Substitutions in an antibody Fv designed against UPF0435 protein STAPHY8AQ_30020

Target, UPF0435 protein STAPHY8AQ_30020: MATTNEEMITEIRQKLNIVNKALIDPDKFKDADQNEIKEIHQFVTSKDSFSPSEVTAIADALGELRQ

Starting Fv: VH: EVQLVQSGAEVKKPGSSVKVSCKASGGTFRNLLISWVRQAPGQGLEWMGAIVVIYGTANYAQKFQGRVTITADESTSTAYMELSSLRSEDTAVYYCARLDKDISFRYYWGQGTLVTVSS VL: NFMLTQPHSVSESPGKTVTISCTRSSGRILKAGLQWYQQRPGSAPTTVIYEGSKRPSGVPDRFSGSIDSSSNSASLTISGLKTEDEADYYCQSYNLFSNIEIFGGGTKLTVL

Folding the sequences together gives this model.
């Protein structure tokens, strides 16, 4: 099961289909709060598409969590 | 064009319950989050809970867990908030507010419903 | 689990500028889901800022919002104050992932 930060970020990256490698590099989240990443991961994997506002909110949250 | 219209004011006795309606027009009801917020006289805004219409799931503020039930009826584009075991401190204006996450994180507010709890 | 703290009241003269703060007690303050509401006496709240800094159509450009990461706070700034700006102002955080909402305690703005 995908339970590590790196695994969850990898799935987030795949689902968003967005290419900013510096923002969505799984290695940058190793020490980030797992519960916050779980929250984002659950949201992203629950839907097939995202509005521009949702993508911006997800990027903002990830940017604050990465090292 | 986006509107929320709430049911009229109510006067209730302690120990009873109240069910406030919130009819949405404009946009697509299934896409909405409907939030319920109350305001006691002279006090600030207090979040009670919200429902994501498409999933039918509601989240409640801890203070109201067990006393509040939030539901939505897609056939009438109407959300409901029911508060049970009313006390005098539940006297407040009850607001619904709506957000369509597919468009923006901007809330639109209903006009409010005064609920007065008195003997 | 966090609080949003606002000053209880602020006042300023017509034509001047006022800033209302909204400080988050724990966790990072984010633009997404951050809103400011104006509430005049006897009326429902209306949105004056959403997503931290965006202004709805019809809201004058003298209303602006910002985030300061170093103080973990948001600010609502109203320039060119008018007497009709006298109202209560609330900040709110909406968490898009959990659907939980937190309101600030509100700030009464007096325009003298």
């Amino acid at each position: 099961m995908a339970t590590t930060n790196e695994e969850m970020i990898t799935e987030i990256r795949q689902k968003l289909n967005i290419v900013n490698k510096a923002l969505i590099d799984p290695d940058k989240f190793k020490d980030a709060d797992q519960n916050e990443i779980k929250e984002i991961h659950q949201f992203v994997t629950s839907k097939d598409s995202f509005s521009p506002s949702e993508v911006t909110a997800i990027a903002d949250a990830l940017g604050e969590l990465r090292q | 064009e986006v509107q929320l219209v709430q049911s009229g004011a109510e006067v209730k006795k302690p120990g009873s319950s109240v069910k406030v309606s919130c009819k949405a027009s404009g946009g697509t009801f299934r896409n909405l989050l409907i939030s319920w917020v109350r305001q006691a006289p002279g006090q600030g805004l207090e979040w009670m809970g919200a429902i994501v219409v498409i999933y039918g799931t509601a989240n409640y503020a801890q203070k109201f867990q067990g006393r509040v039930t939030i539901t939505a009826d897609e056939s009438t584009s109407t959300a409901y908030m029911e508060l049970s075991s009313l006390r005098s401190e539940d006297t407040a204006v009850y607001y619904c507010a709506r957000l369509d996450k597919d468009i923006s994180f901007r809330y639109y507010w209903g006009q409010g419903t005064l609920v007065t709890v008195s003997s | 689990n966090f609080m949003l703290t606002q000053p209880h009241s602020v006042s300023e003269s017509p034509g001047k500028t006022v800033t209302i703060s909204c400080t988050r007690s724990s966790g990072r303050i984010l633009k997404a889901g951050l809103q400011w509401y104006q509430q005049r006496p006897g009326s429902a709240p209306t949105t004056v800022i959403y997503e931290g800094s965006k202004r709805p159509s019809g809201v004058p450009d003298r209303f602006s919002g910002s985030i300061d990461s170093s103080s973990n706070s948001a600010s609502l700034t109203i320039s060119g104050l008018k007497t009709e700006d006298e109202a209560d102002y609330y900040c709110q955080s909406y968490n898009l992932f959990s659907n939980i909402e937190i309101f600030g305690g509100g700030t009464k703005l007096t325009v003298l």

The site was mostly helical, with a hydrophobic patch (Ile40, Phe43, Ala57, Ile58, Ala61) among acidic residues (Glu36, Glu39, Glu54, Asp60, Glu64). Target residues carry no prefix here, H: and L: mark the antibody's heavy and light chains, and numbering is sequential along each chain. In the starting design, CDR-L3 covered the patch, CDR-L1 reached Ala61 and Glu64, and CDR-H3 lay along Ser51, Ser53 and Ala57. All structures and outcomes below are computed predictions, untested at the bench.

Variant 1, H:Y107F/L:L30R/L:S98T, outperformed the start in silico and became the running best. In CDR-L1, L:Leu30 had rested against Ala61 and Glu64, whereas arginine formed a salt bridge with Glu36, a natural match for this acidic surface. In CDR-L3, L:Ser98 had only grazed Glu39, but threonine, with its extra methyl group, packed against it. Nearby L:Leu96 gained contact with Ala57. Neither H:Tyr107 nor its replacement steadily touched the target, so the light-chain substitutions seemed the likelier contributors, though neither was isolated.

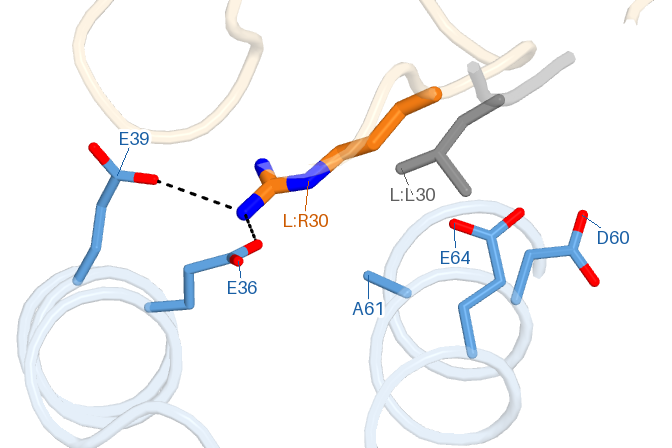
L:L30R near Glu36, Ala61 and Glu64, with the old side chain gray, the new one orange and target residues blue. Each close-up shows one of several predicted models, with close polar atoms joined by dashes; the discussion ignores those that don't recur across predictions.

Variant 2, H:D102L/L:R30K, underperformed the running best in silico and was set aside. Lysine preserved the Glu36 salt bridge. In CDR-H3, H:Asp102 had only brushed Ser51, while leucine packed against it and made a backbone hydrogen bond to Ser53. However, H:Lys101 and H:Ile103 lost their backbone hydrogen bonds to those serines, and H:Phe105 came off Ser53. These losses may have outweighed the gains, which included salt bridges from L:Arg28 to Glu36 and Glu64.

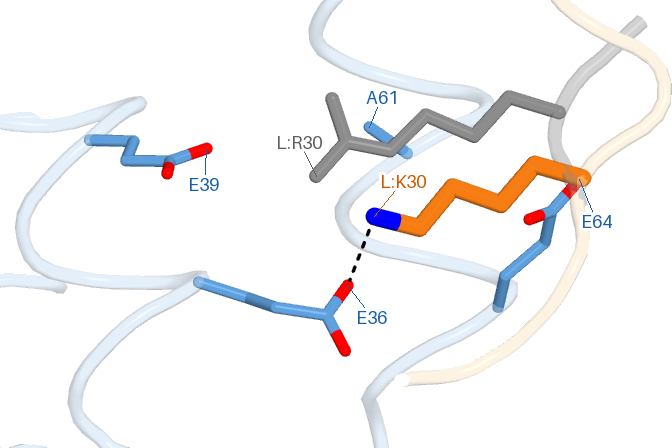
L:R30K with target Glu36, Glu39 and Glu64.

With H:R106E/L:N95S, variant 3 roughly tied the running best in silico and was not kept. Neither arginine nor glutamate at H:106 made steady contact with the target. In CDR-L3, the shorter serine gave up the hydrogen bond from L:Asn95 to Glu39, and L:Leu96 slipped off Ala57. Those contacts therefore appeared dispensable, unless the charge reversal compensated for them.

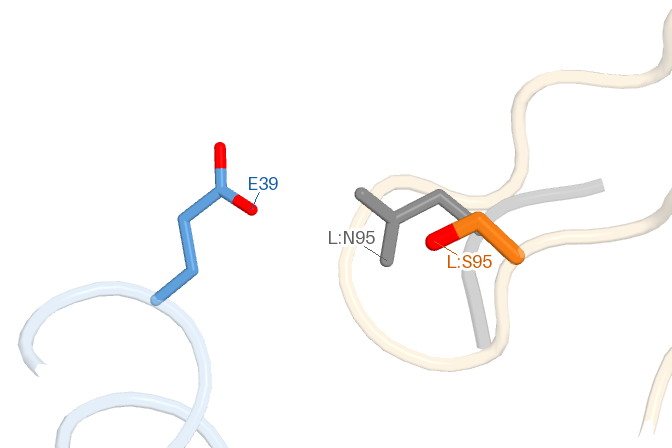
L:N95S beside target Glu39.

Variant 4, L:I29N/L:F97L, underperformed heavily in silico. L:Phe97 had spanned Glu39, Ile40, Phe43, Ile58 and Ala61, while L:Ile29 only skimmed Glu64. No reliable bound arrangement emerged, so the new contacts were unknown. Leucine may have covered the hydrophobic patch less fully than the aromatic ring, and a polar residue at L:29 may have unsettled CDR-L1.

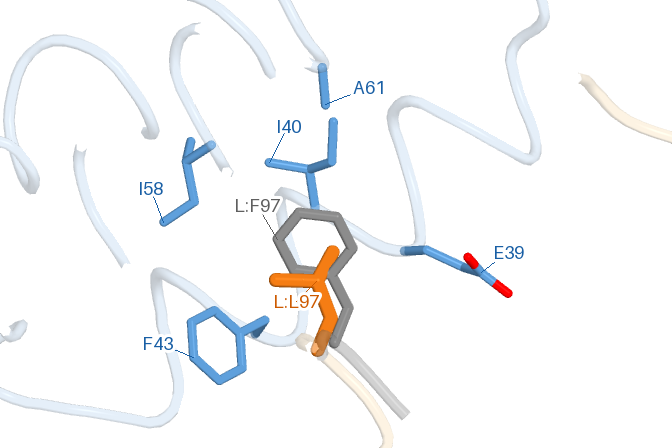
L:F97L among target Ile40, Phe43, Ile58 and Ala61.

H:D102R/L:I29V/L:N95D, variant 5, also underperformed by a wide margin in silico, and could not be placed on the target with confidence. H:Asp102 and L:Ile29 had made only glancing contacts, with Ser51 and Glu64 respectively. Aspartate at L:95 put a negative charge where an amide had hydrogen-bonded to Glu39, making repulsion a plausible cause, although the bulky arginine in CDR-H3 could also have contributed.

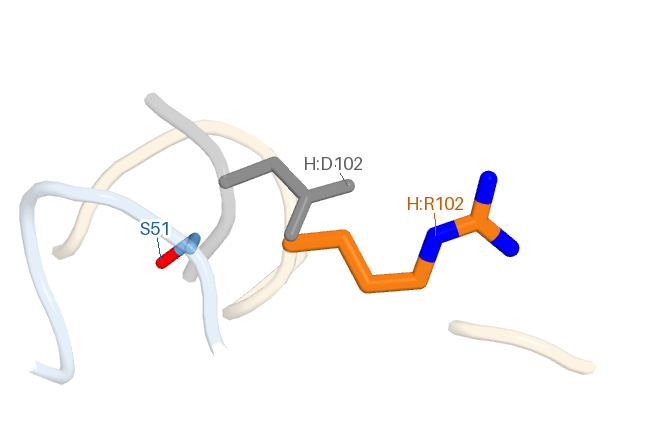
H:D102R beside target Ser51.

Variant 6 carried H:I103E/L:L96I and outperformed the running best in silico, taking its place. H:Ile103 had made a backbone hydrogen bond to Ser53, which glutamate merely brushed. L:Leu96 had contacted Phe43 and Ala57, and isoleucine kept only Ala57 in this model. Meanwhile, L:Arg28 traded its hydrogen bond to the Glu64 backbone for a salt bridge with Glu36. The contacts did not clearly explain the improvement.

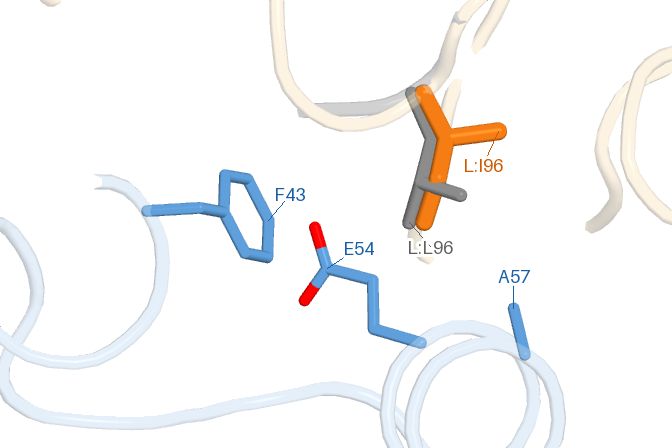
L:L96I with target Phe43, Glu54 and Ala57.

Variant 7, H:Y55I/L:N95P, greatly underperformed the new running best in silico and gave no dependable complex. H:Tyr55, in CDR-H2, had only grazed Lys47. Proline removed the amide that bonded to Glu39, but serine had lost that bond at little apparent cost. Proline's restriction of the CDR-L3 backbone was thus a likelier problem, with the share of H:Y55I unresolved.

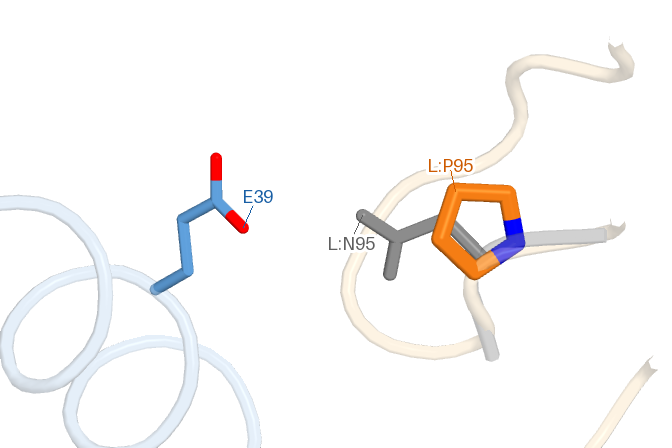
L:N95P beside target Glu39.

The CDR-H3 pair H:D102G/H:F105L, variant 8, underperformed in silico. H:Phe105 had lain across Ser53, Glu54 and Ala57, whereas leucine scarcely reached Ser53 and Ala57. Glycine at H:102 stayed as marginal to Ser51 as aspartate had been, and L:Arg28 lost its Glu36 salt bridge. A broad ring probably suited this stretch of helix better, though glycine may also have loosened the loop.

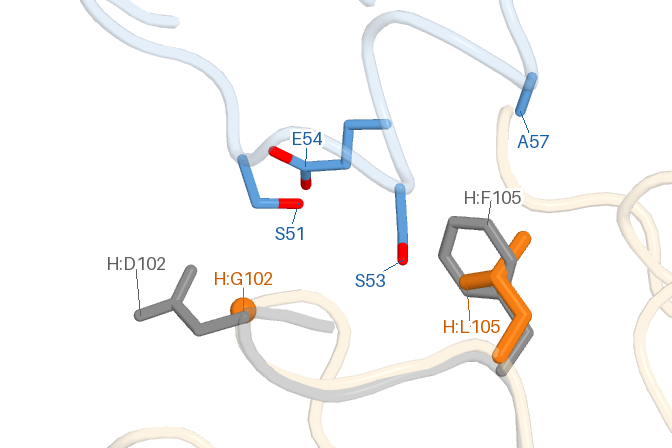
H:D102G/H:F105L with target Ser51, Ser53, Glu54 and Ala57.

Variant 9, H:K101Y/L:R30G, underperformed severely in silico. H:Lys101 had made a backbone hydrogen bond to Ser51 and leaned on Glu54, but tyrosine held no steady contact. Glycine at L:30 lost the Glu36 salt bridge and only skimmed Glu64, and the Fv shifted on the target. Removing positive side chains from both CDR-H3 and CDR-L1 plausibly worsened the match to this acidic site.

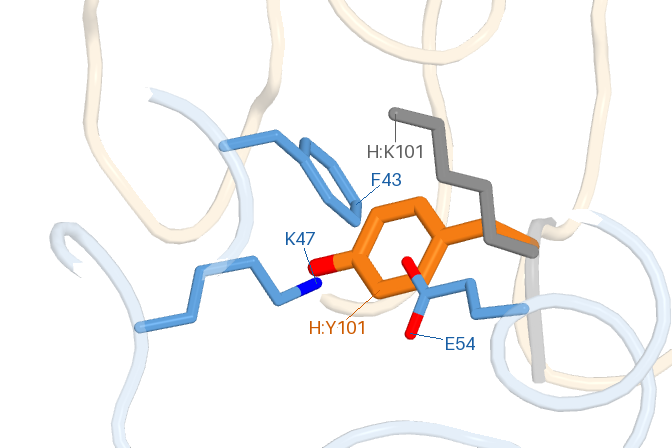
H:K101Y with target Phe43, Lys47 and Glu54.

In variant 10, H:Y55D/L:R28M/L:R30Q underperformed the running best in silico. Both arginines had formed salt bridges with Glu36, which neutral side chains could not replace. Methionine still packed against Glu64 and added Leu65, while glutamine only brushed Glu36 and Ala61. Aspartate at H:55 lost the faint Lys47 contact. The missing charge pairing was the simplest explanation, and a regained backbone hydrogen bond from H:Glu103 to Ser53 did not rescue the variant.

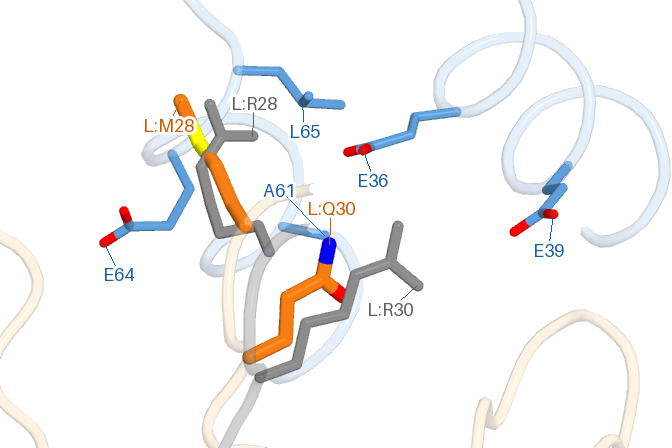
L:R28M/L:R30Q with target Glu36, Ala61, Glu64 and Leu65.

Variant 11, H:E103Q/L:F97M, underperformed by a large margin in silico. Glutamine turned a light touch on Ser53 into a backbone hydrogen bond. Methionine kept the contacts of L:Phe97 with Glu39, Ile40 and Phe43, but lost Ile58 and Ala61. This suggested that hydrophobicity alone was insufficient at L:97, and that the ring's breadth joined both sides of the patch.

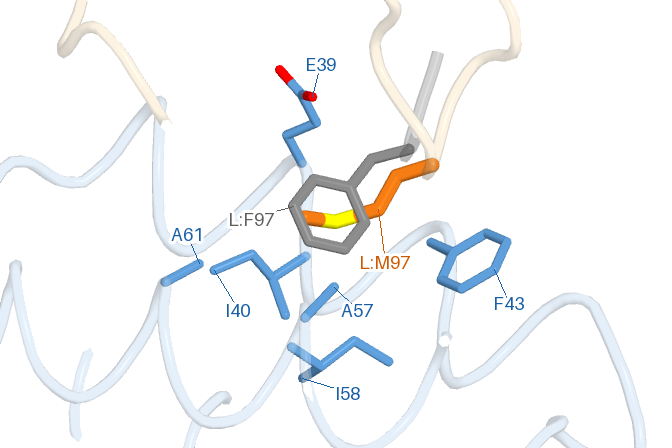
L:F97M among target Ile40, Phe43, Ile58 and Ala61.

With H:F105S/L:F97I, variant 12 strongly underperformed in silico, and its placement on the target was uncertain. Small, polar serine replaced the ring lying over Ser53, Glu54 and Ala57, while branched isoleucine replaced the one on the hydrophobic patch. The result agreed with earlier substitutions at both positions, without separating their costs.

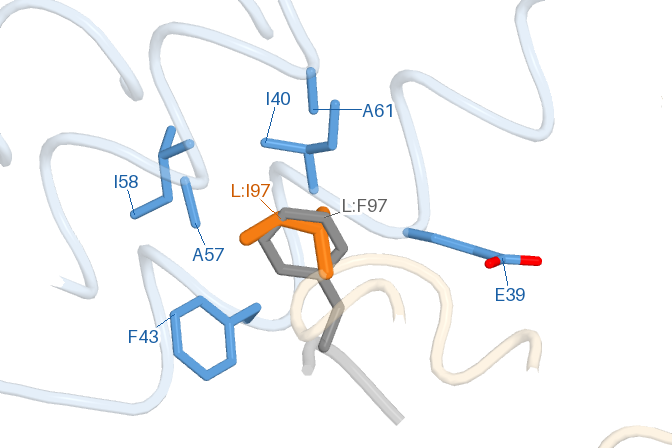
L:F97I among target Ile40, Phe43, Ile58 and Ala61.

L:I29R/L:N95V, variant 13, underperformed sharply in silico. Arginine at L:29 grazed Glu64 just as isoleucine had, forming no salt bridge. Valine could not hydrogen-bond to Glu39 through its side chain, and L:Arg28 lost its pairing with Glu36. These modest changes did not fully explain so large a drop. A branched residue at L:95 or a charge at L:29 may have strained the loops.

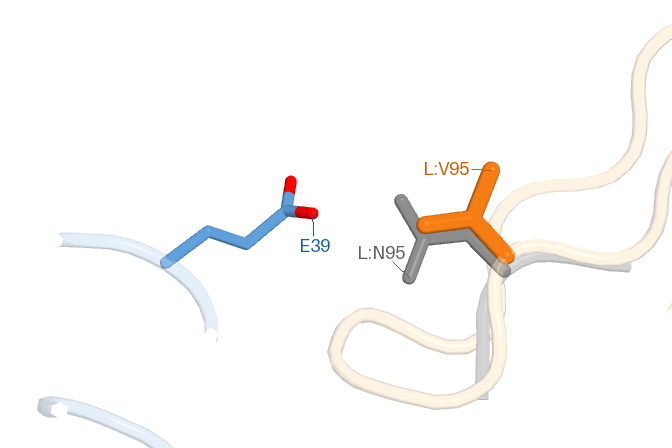
L:N95V beside target Glu39.

Variant 14, L:R28N/L:R30T/L:T98H, underperformed heavily in silico and yielded no trustworthy bound structure. Short, neutral residues replaced both arginines that had paired with Glu36, and bulkier histidine replaced the threonine against Glu39. The drop exceeded that of variant 10, perhaps because asparagine could not pack along Glu64 as methionine had, or because histidine crowded Glu39.

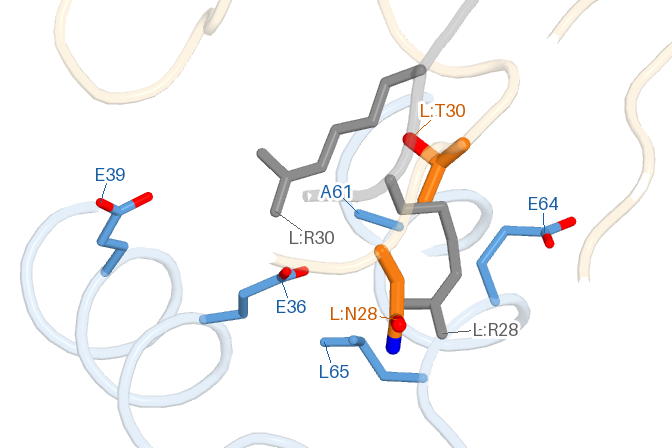
L:R28N/L:R30T with target Glu36, Ala61, Glu64 and Leu65.

Variant 15, L:I29V/L:R30Y, outperformed the running best in silico and was carried forward. Valine kept the faint Glu64 contact, while tyrosine gave up the Glu36 salt bridge to pack against Ala61. The charge pairs rearranged around it: L:Arg24 took up Glu36, and L:Arg28 moved its salt bridge to Glu64 while gaining a backbone hydrogen bond to Glu36. The loop may thus have gained aromatic packing while keeping both glutamates paired. L:I29V, tolerated here, was probably not the main problem in variant 5.

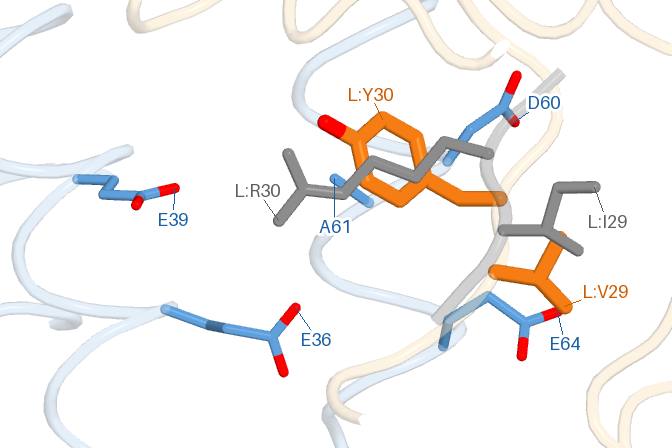
L:I29V/L:R30Y with target Glu36, Asp60, Ala61 and Glu64.

Variant 16, H:D102T/L:R28K, underperformed that running best in silico. Threonine brushed Ser51 much as aspartate had. Lysine retained the backbone hydrogen bond to Glu36 and the packing against Glu64 and Leu65, but lost the Glu64 salt bridge, and L:Phe97 came off Glu39. Arginine's longer reach and broader charged group may have mattered, although an effect of H:D102T could not be excluded.

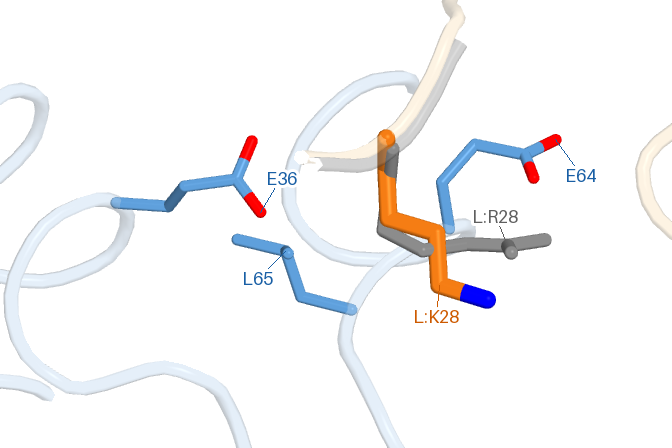
L:R28K with target Glu36, Glu64 and Leu65.

The overall best was variant 15, which far outperformed the start in silico and had a confidently predicted interface. It differed from the start by H:I103E/H:Y107F/L:I29V/L:L30Y/L:L96I/L:S98T.

Final Fv: VH: EVQLVQSGAEVKKPGSSVKVSCKASGGTFRNLLISWVRQAPGQGLEWMGAIVVIYGTANYAQKFQGRVTITADESTSTAYMELSSLRSEDTAVYYCARLDKDESFRFYWGQGTLVTVSS VL: NFMLTQPHSVSESPGKTVTISCTRSSGRVYKAGLQWYQQRPGSAPTTVIYEGSKRPSGVPDRFSGSIDSSSNSASLTISGLKTEDEADYYCQSYNIFTNIEIFGGGTKLTVL

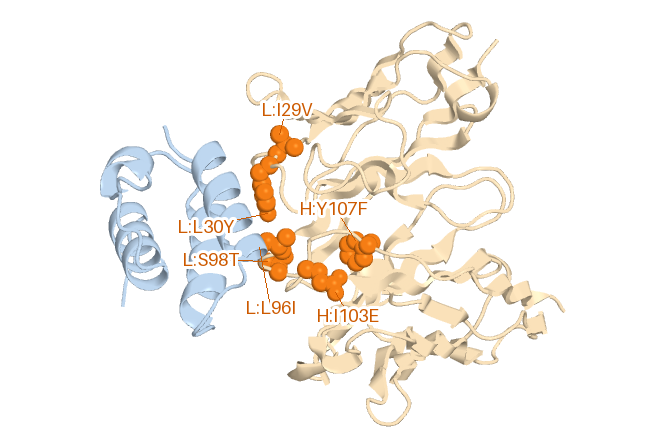
The final complex, with the target pale blue, the Fv pale orange and side chains that differ from the start as orange spheres.

Taken together, the predictions favored aromatic packing flanked by positive charge, although no substitution was tried alone. L:Phe97 spanned the hydrophobic patch, supported by L:Ile96 against Phe43 and Ala57 in the final model. H:Phe105 covered Ser53, Glu54 and Ala57, and L:Tyr30 covered Ala61. Around them, the favored arrangement paired L:Arg24 with Glu36 and L:Arg28 with Glu64, which also hydrogen-bonded to framework L:Ser69. It kept the backbone hydrogen bond between H:Lys101 and Ser51, and set small, neutral polar residues, L:Asn95 and L:Thr98, beside Glu39.

The predictions disfavored variants that replaced either interface phenylalanine with a nonaromatic residue, removed L:Arg28 or H:Lys101, shrank L:30 to glycine or threonine, made L:29 polar, or put an acidic, branched or proline residue at L:95. Every variant replacing H:Asp102 also underperformed in silico, a hint that residues making little contact with the target may still help shape the loops that do.